A methionine on a helix of PhoU, an accessory protein of the phosphate-specific transport system, lies among leucine, valine and isoleucine side chains in a greasy patch bordered by charges. That patch, on the protein from Desulfovibrionaceae, is the site for a 65-residue minibinder.

The target sequence: MDPRFQKELEQLKVKVLQMAAYTDRALERALNAVLGRDTDLARVVIDSDREINAMECEVDNLCLRLLALDQPVAMDLRFIVASMRLVVDLERIGDEAVNIAEQSILLAQAPTGPVIPELGALSSQVSGMFRTAVNSFREQDIELARQVCAADSLADDLNVKVLKGCMELESAECGMAGLDRAIRTVMVARSMERVGDLATNIAEAAIFVVKGVSIKHHCQPF

The starting binder: SAKEELARDVAEFLAAAPSLSDDELARRLFEIFLKHLDRPDPDLEGLDDFLEQAMRVKLAIKARQ

Predicted complex (target, then binder):
Amino acid sequence: MDPRFQKELEQLKVKVLQMAAYTDRALERALNAVLGRDTDLARVVIDSDREINAMECEVDNLCLRLLALDQPVAMDLRFIVASMRLVVDLERIGDEAVNIAEQSILLAQAPTGPVIPELGALSSQVSGMFRTAVNSFREQDIELARQVCAADSLADDLNVKVLKGCMELESAECGMAGLDRAIRTVMVARSMERVGDLATNIAEAAIFVVKGVSIKHHCQPF
Amino acid sequence: SAKEELARDVAEFLAAAPSLSDDELARRLFEIFLKHLDRPDPDLEGLDDFLEQAMRVKLAIKARQ
């Protein structure tokens, strides 16, 4: 076994997890910004997108070098391939964090609307799914990956409840300001649900590394 | 079908929208969303498309002001 290859493979793992941690911080800040109407925090999130994109490029370049120069096989090959897929999902979660932050700024330009408890619940659900998915990849833990996949239906249910609750509460005023708040809140919930979907893709990558099985978009138990 | 009913409601709304007051536009949009979200198997993709259309209608109203 080439010691240089193993060192570079460990460096790849570190870079992927560093990107995941940066993405987690951006997502957490976006969720806190929209729930707390904190526009300064929202602007920090929007400014962070360049770094997430740069981290994706760094990981991709390292993956390509490892594939071209070292002829990895078995689990090492699956780990490199999974890492290339995972950084796409992380970048997309970063995009959704920016989308949420942008809506937070726009929502803060108008008076506070009614409280939607399911929005907070959805926020906690998808944040937890993302962190568990990253942990499943870090630890190569199929049980954590399975938990993320099982949690997706609750995120779907919460999204529908946010849509319905938001439209019901805002319709009582029947005004364009209420419509605007409702539409933007629905867009925030949609972005949160997409984060949950992307978290299941990350969990599927963890399963792929361990088992060599691609279950993309189906999240079935082994 | 739920998809056909949503498409019909959206088409009728878009045809009427230029002649509706702001309050009536908002009322009709909320009614369509609530009606179709209350179905046992809602067409969430169609409602996402309608969300984009609702944003365009809102921008057109703002431009008239």
């Amino acid at each position: 076994m080439d010691p240089r290859f193993q060192k570079e493979l460990e460096q790849l793992k570190v870079k992927v997890l560093q990107m995941a941690a940066y993405t987690d911080r951006a997502l957490e800040r976006a969720l806190n910004a929209v729930l707390g109407r904190d526009t300064d925090l929202a602007r920090v999130v929007i400014d962070s997108d360049r770094e997430i994109n740069a981290m994706e490029c760094e990981v991709d370049n390292l993956c390509l070098r490892l594939l071209a120069l070292d002829q990895p096989v078995a689990m090492d090959l699956r780990f490199i391939v999974a890492s290339m897929r995972l950084v796409v999902d992380l970048e997309r979660i970063g995009d959704e964090a920016v989308n949420i932050a942008e809506q937070s700024i726009l929502l803060a330009q108008a008076p506070t609307g009614p409280v939607i408890p399911e929005l907070g619940a959805l926020s906690s659900q998808v944040s937890g799914m993302f962190r568990t998915a990253v942990n499943s990849f870090r630890e190569q833990d199929i049980e954590l990956a399975r938990q993320v996949c099982a949690a997706d239906s609750l995120a779907d249910d919460l999204n529908v409840k946010v849509l319905k609750g938001c439209m019901e509460l805002e319709s009582a005023e029947c005004g364009m300001a209420g419509l605007d708040r409702a539409i933007r809140t629905v867009m925030v919930a949609r972005s949160m649900e997409r984060v949950g979907d992307l978290a299941t893709n990350i969990a599927e990558a963890a399963i792929f590394v361990v088992k060599g099985v691609s279950i993309k978009h189906h999240c079935q138990p082994f | 079908s739920a998809k056909e009913e949503l498409a019909r409601d959206v088409a009728e709304f878009l045809a009427a929208a230029p002649s509706l007051s702001d309050d009536e536009l908002a009322r009709r949009l909320f009614e369509i969303f609530l009606k179709h979200l209350d179905r046992p198997d809602p067409d969430l993709e169609g409602l996402d498309d309608f969300l984009e259309q609702a944003m365009r209608v809102k921008l057109a109203i703002k431009a008239r002001q």

Nothing here is measured in a lab: both the structures and the effects of each change are computed predictions.

The binder's second helix lies across that methionine, Met167, and the target's Leu179, while its third helix reaches the target's Ile183, Val186 and Arg190. Each design is compared with its parent, the best design up to that point.

The first design pairs F30Y with L51W. Binder Phe30, on the second helix, nestles among the target's Met167, Glu170, Ser171, Leu179 and Ala182, and binder Leu51, on the third, rests on Ile183 and Val186. Predicted affinity decreases sharply, and both changes are dropped. The binder has no reliable placement. Both new side chains are larger, so crowding is plausible, but either could be responsible.

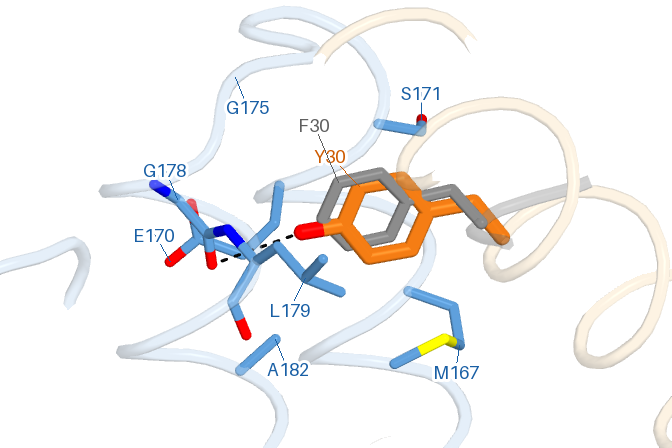
F30Y beside target Met167, Ser171 and Leu179, with the old side chain gray, the new one orange and target residues blue. The close-ups each come from a single predicted structure, whose polar contacts are dashed; the description keeps to bonds found in a majority of the models.

L34I alters a second-helix leucine that touches the target's Met167 and Glu168. Predicted affinity is essentially unchanged, so the parent stays. Isoleucine meets the same residues, which suggests that a nonpolar side chain of equal size can stand in despite its different branching.

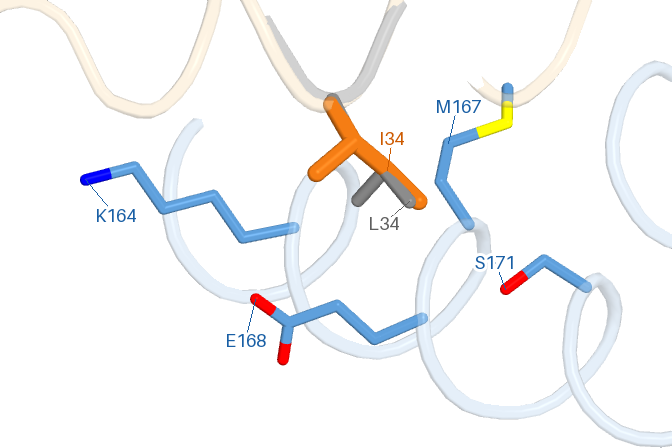
L34I with target Lys164, Met167, Glu168 and Ser171.

L34F puts an aromatic ring in place of that leucine beside the target's Met167 and Glu168. This design comes out far behind in the prediction and is set aside. Its position on the target is uncertain; perhaps a rigid ring cannot fit where leucine and isoleucine do.

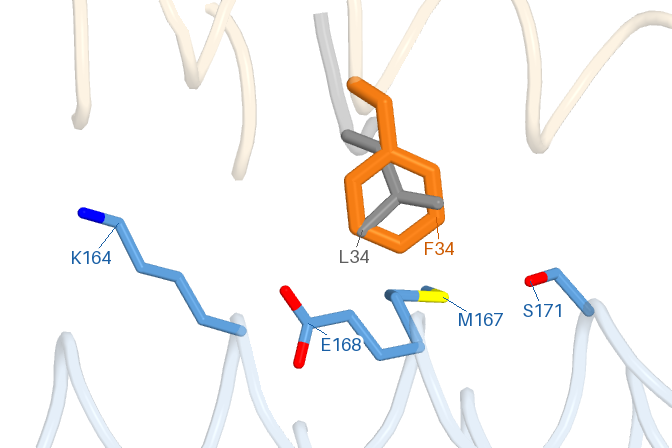
L34F near target Met167 and Glu168.

With L34W, tryptophan replaces the same leucine, again at the target's Met167 and Glu168. Predicted affinity is much lower, and Leu34 remains. There are no dependable contacts to inspect, but the two aromatic results together point to limited room.

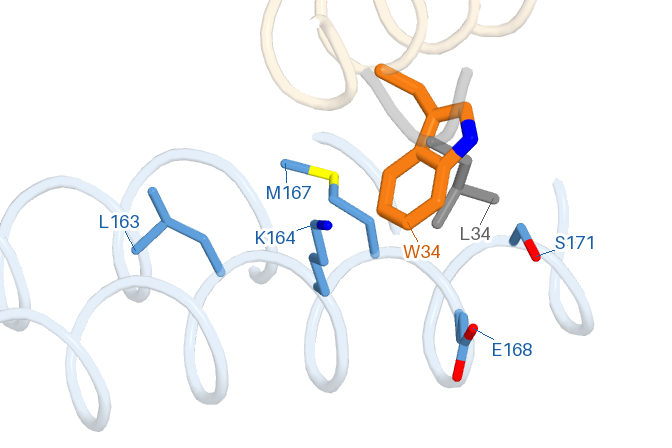
L34W alongside target Leu163, Lys164, Met167 and Glu168.

F30I and L34R together replace binder Phe30 and Leu34, which both lean on the target's Met167. A large decrease in predicted affinity follows, and neither is kept. The complex has no trustworthy arrangement. Isoleucine may underfill the ring's space, or arginine may bring a charge too near the methionine, even with the target's Glu168 as a possible partner.

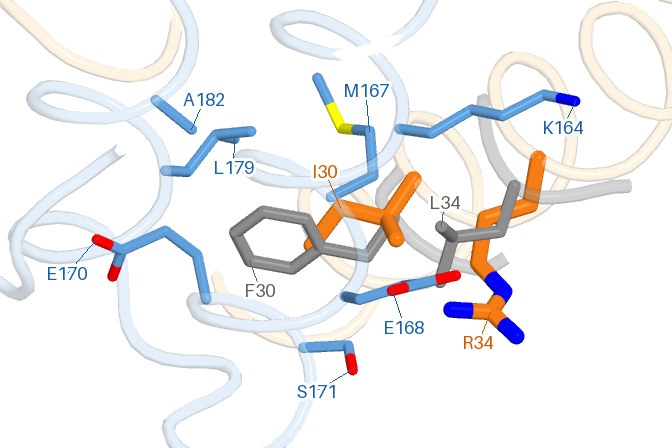
F30I and L34R amid target Met167, Glu168, Ser171 and Leu179.

Another design combines F30Y with L37F. Binder Phe30 sits against the target's Met167 and Ala182, and binder Leu37, farther along the helix, against Leu163 and Lys164. The pair finishes far behind the parent in the prediction and is discarded, with no clear docking position. Both designs containing Tyr30 fare badly, which casts suspicion on burying its hydroxyl, but neither tests it alone.

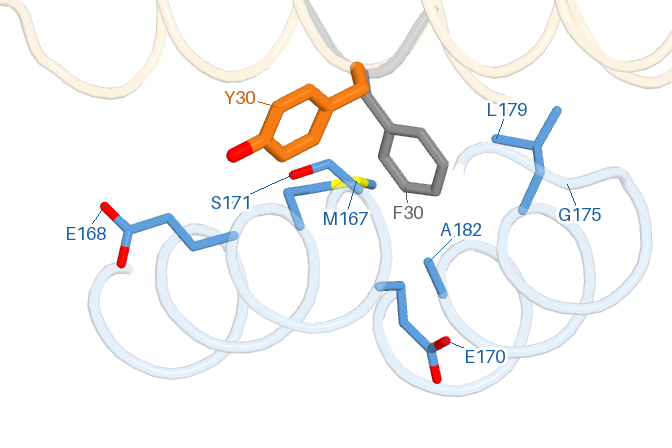
F30Y, with the variant laid onto the parent's pose, near target Met167, Leu179 and Ala182.

D48F replaces a third-helix aspartate that forms a salt bridge with the target's Arg190. Predicted affinity increases, and this becomes the parent. Phe48 lies against the target's Leu163, Val186 and Arg190. Binder Glu45 and Glu52 now pair with Arg190, and binder Leu51 reaches Met167. The ring probably buries nonpolar surface that aspartate leaves uncovered, while neighboring acids take over the charge pairing.

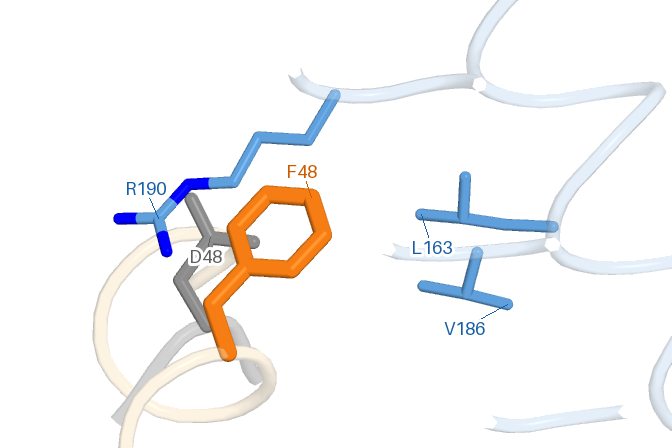
D48F with target Leu163, Val186 and Arg190.

F30M exchanges the binder's ring among target Met167, Glu170, Ser171, Leu179 and Ala182 for a flexible chain. Predicted affinity is lower, so Phe30 stays. Met30 still touches Glu170, Ser171 and Leu179 but misses Met167 and Ala182. Being hydrophobic seems insufficient here without the ring's breadth.

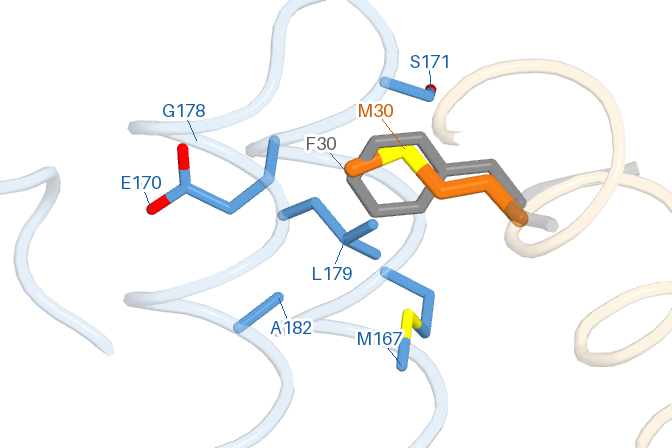
F30M among target Met167, Glu170, Ser171, Leu179 and Ala182.

F48Q and E52W arrive together, replacing the binder's ring on target Leu163, Val186 and Arg190 and a glutamate paired with that arginine. In the prediction they come out far behind, and the parent stands. No convincing bound structure emerges. Losing both nonpolar packing and a salt bridge could explain it, though their shares cannot be separated.

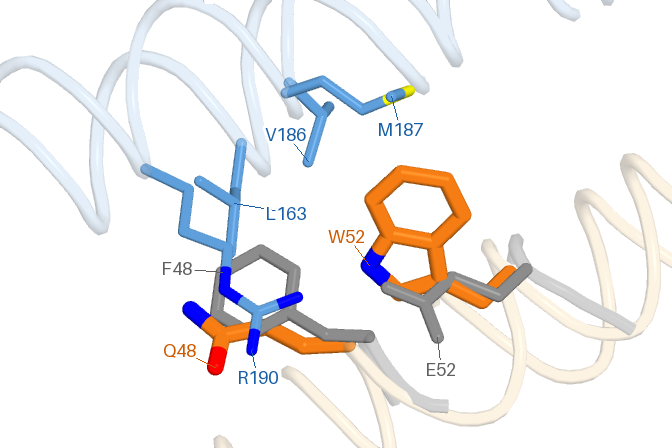
F48Q and E52W near target Leu163, Val186, Met187 and Arg190.

F48R changes only the ring that covers the target's Leu163, Val186 and Arg190. Predicted affinity decreases, and Phe48 is retained. Arg48 touches just Arg190, putting positive charges close together, and binder Leu51 loses Met167. Repulsion and lost nonpolar contact probably both contribute.

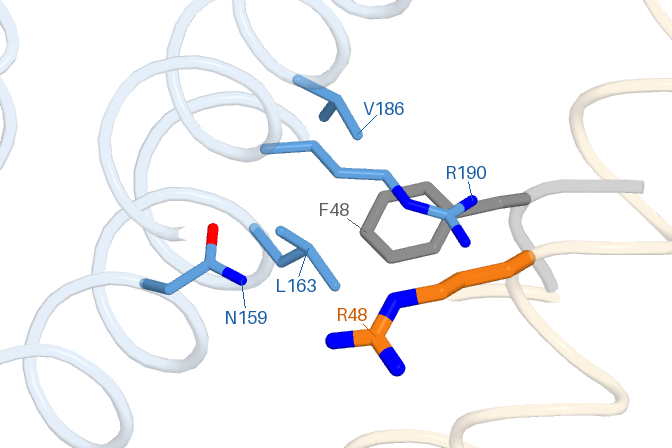
F48R beside target Asn159, Leu163, Val186 and Arg190.

L51A trims the binder leucine that contacts the target's Met167, Ile183 and Val186. Predicted affinity is much higher, and Ala51 joins Phe48 in the parent. Alanine touches only Val186, but contacts shift elsewhere: binder Leu29 gains the target's Ile183, Pro42 gains Val160 and Leu44 gains Asn159, while binder Leu25 and Phe33 ease away from Met176 and Leu163, respectively. A small side chain may let the helices settle more comfortably. That fits the earlier design containing Trp51, although it also carries Tyr30.

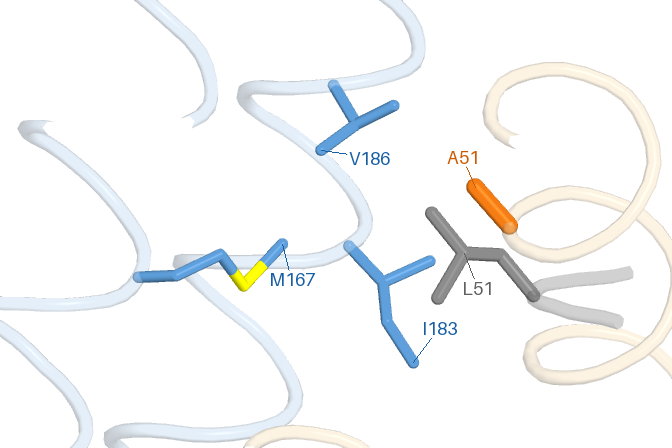
L51A facing target Met167, Ile183 and Val186.

F48V substitutes valine for a binder ring that now spans the target's Leu163, Val186, Ala189, Arg190 and Glu193. The design comes out behind in the prediction and is not kept. Valine reaches only Val186 and Arg190, and binder Leu29 and Leu44 lose their contacts with Ile183 and Asn159. Though nonpolar, it appears too short for this surface.

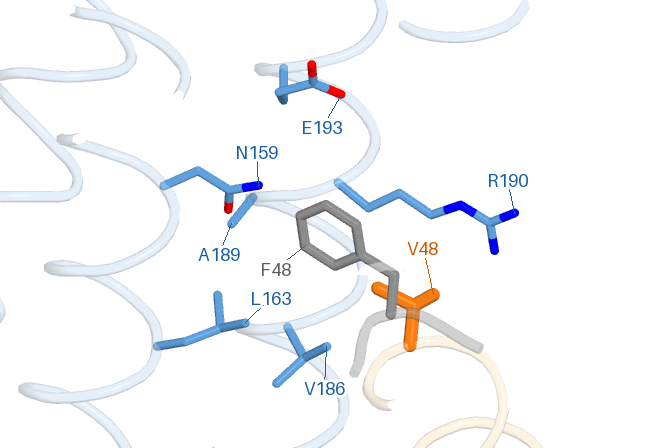
F48V with target Leu163, Val186, Ala189, Arg190 and Glu193.

L25V shortens a second-helix leucine that only grazes the target's Met176 and Leu179. Predicted affinity holds about level, leaving the parent in place. Val25 makes no lasting contact. Binder Ala54 picks up the target's Ile183 as Leu29 loses it, and binder Leu44 leaves Val160. Leu25 seems to contribute little in this parent.

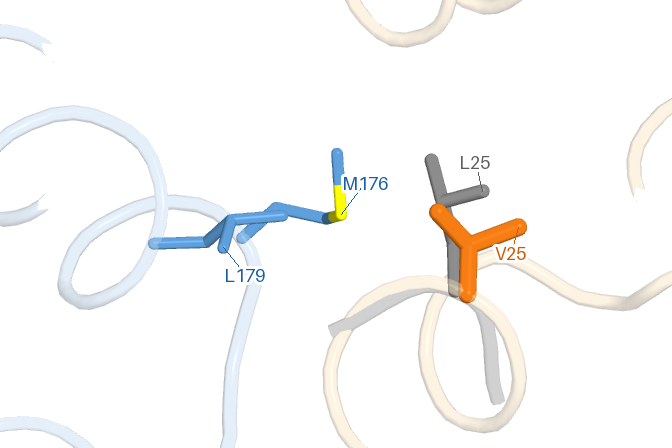
L25V near target Met176 and Leu179.

A26P and K62E change binder Ala26, which touches the target's Leu179, and binder Lys62, a third-helix residue with no consistent target partner. The pair comes out ahead in the prediction, and both are carried forward. Pro26 meets the target's loop residues Cys174 and Gly175 as well as Met176 and Leu179. Binder Arg27 and Phe30 also gain Cys174, and Leu25 gains Met176, while Glu62 forms no steady contact. Proline is often tolerated near the start of a helix, and its ring may suit this loop, but neither change is tested separately.

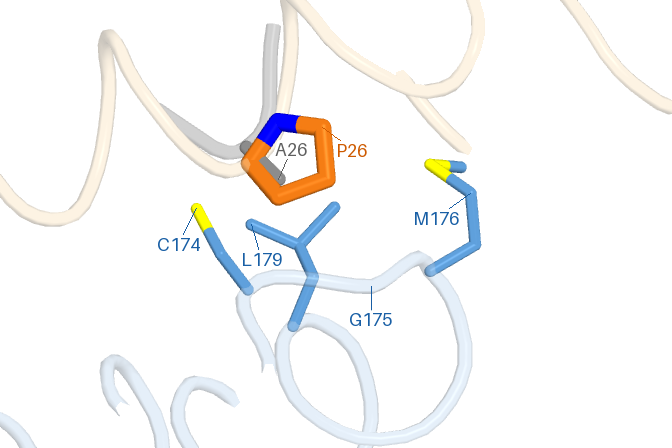
A26P with target Cys174, Gly175, Met176 and Leu179.

D22M replaces a binder loop aspartate resting against the target's Met176. Predicted affinity is about the same, and Asp22 stays. Met22 touches the same residue. Binder Leu37 gains the target's Met167 and Glu62 gains Met176, while Leu29 loses Ile183. This spot may be too exposed for a greasier side chain to matter.

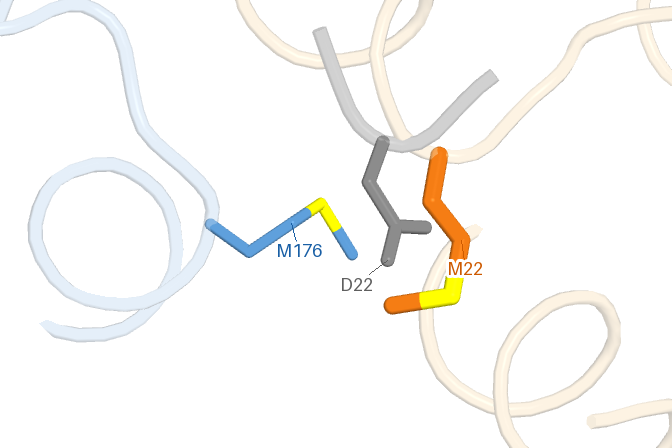
D22M beside target Met176.

The best design overall carries A26P, D48F, L51A and K62E, and its predicted affinity is far higher than the starting binder's, with a confidently modelled interface.

Its sequence: SAKEELARDVAEFLAAAPSLSDDELPRRLFEIFLKHLDRPDPDLEGLFDFAEQAMRVKLAIEARQ

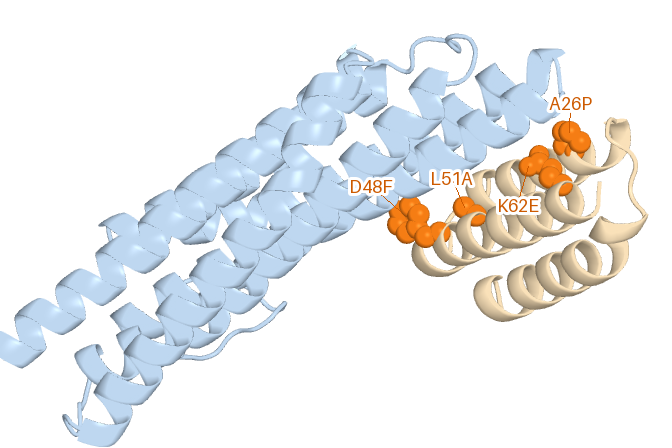
The whole final complex, with the target pale blue, the binder pale orange and the side chains that differ from the start as orange spheres.

The predictions favor a binder with two phenylalanine anchors: Phe30 against the target's Met167 and Ala182, and Phe48 across Leu163, Val186 and Arg190. They prefer a small alanine at binder position 51, facing the target's Val186, and leucine or isoleucine at position 34, beside Met167. Pro26 against the target's loop is favored in combination with Glu62. Around this core, the modelled binder offers Asp38 to the target's Lys164, Lys58 to Asp180, and Glu45, Asp49 and Glu52 to Arg190, though none of these salt bridges is tested alone. Binder positions 22 and 25 tolerate the changes tried.

The predictions argue against aromatic rings at binder position 34, bulk at 51, giving up the ring at 30, and short or charged side chains at 48. On this surface they reward nonpolar side chains sized to each spot.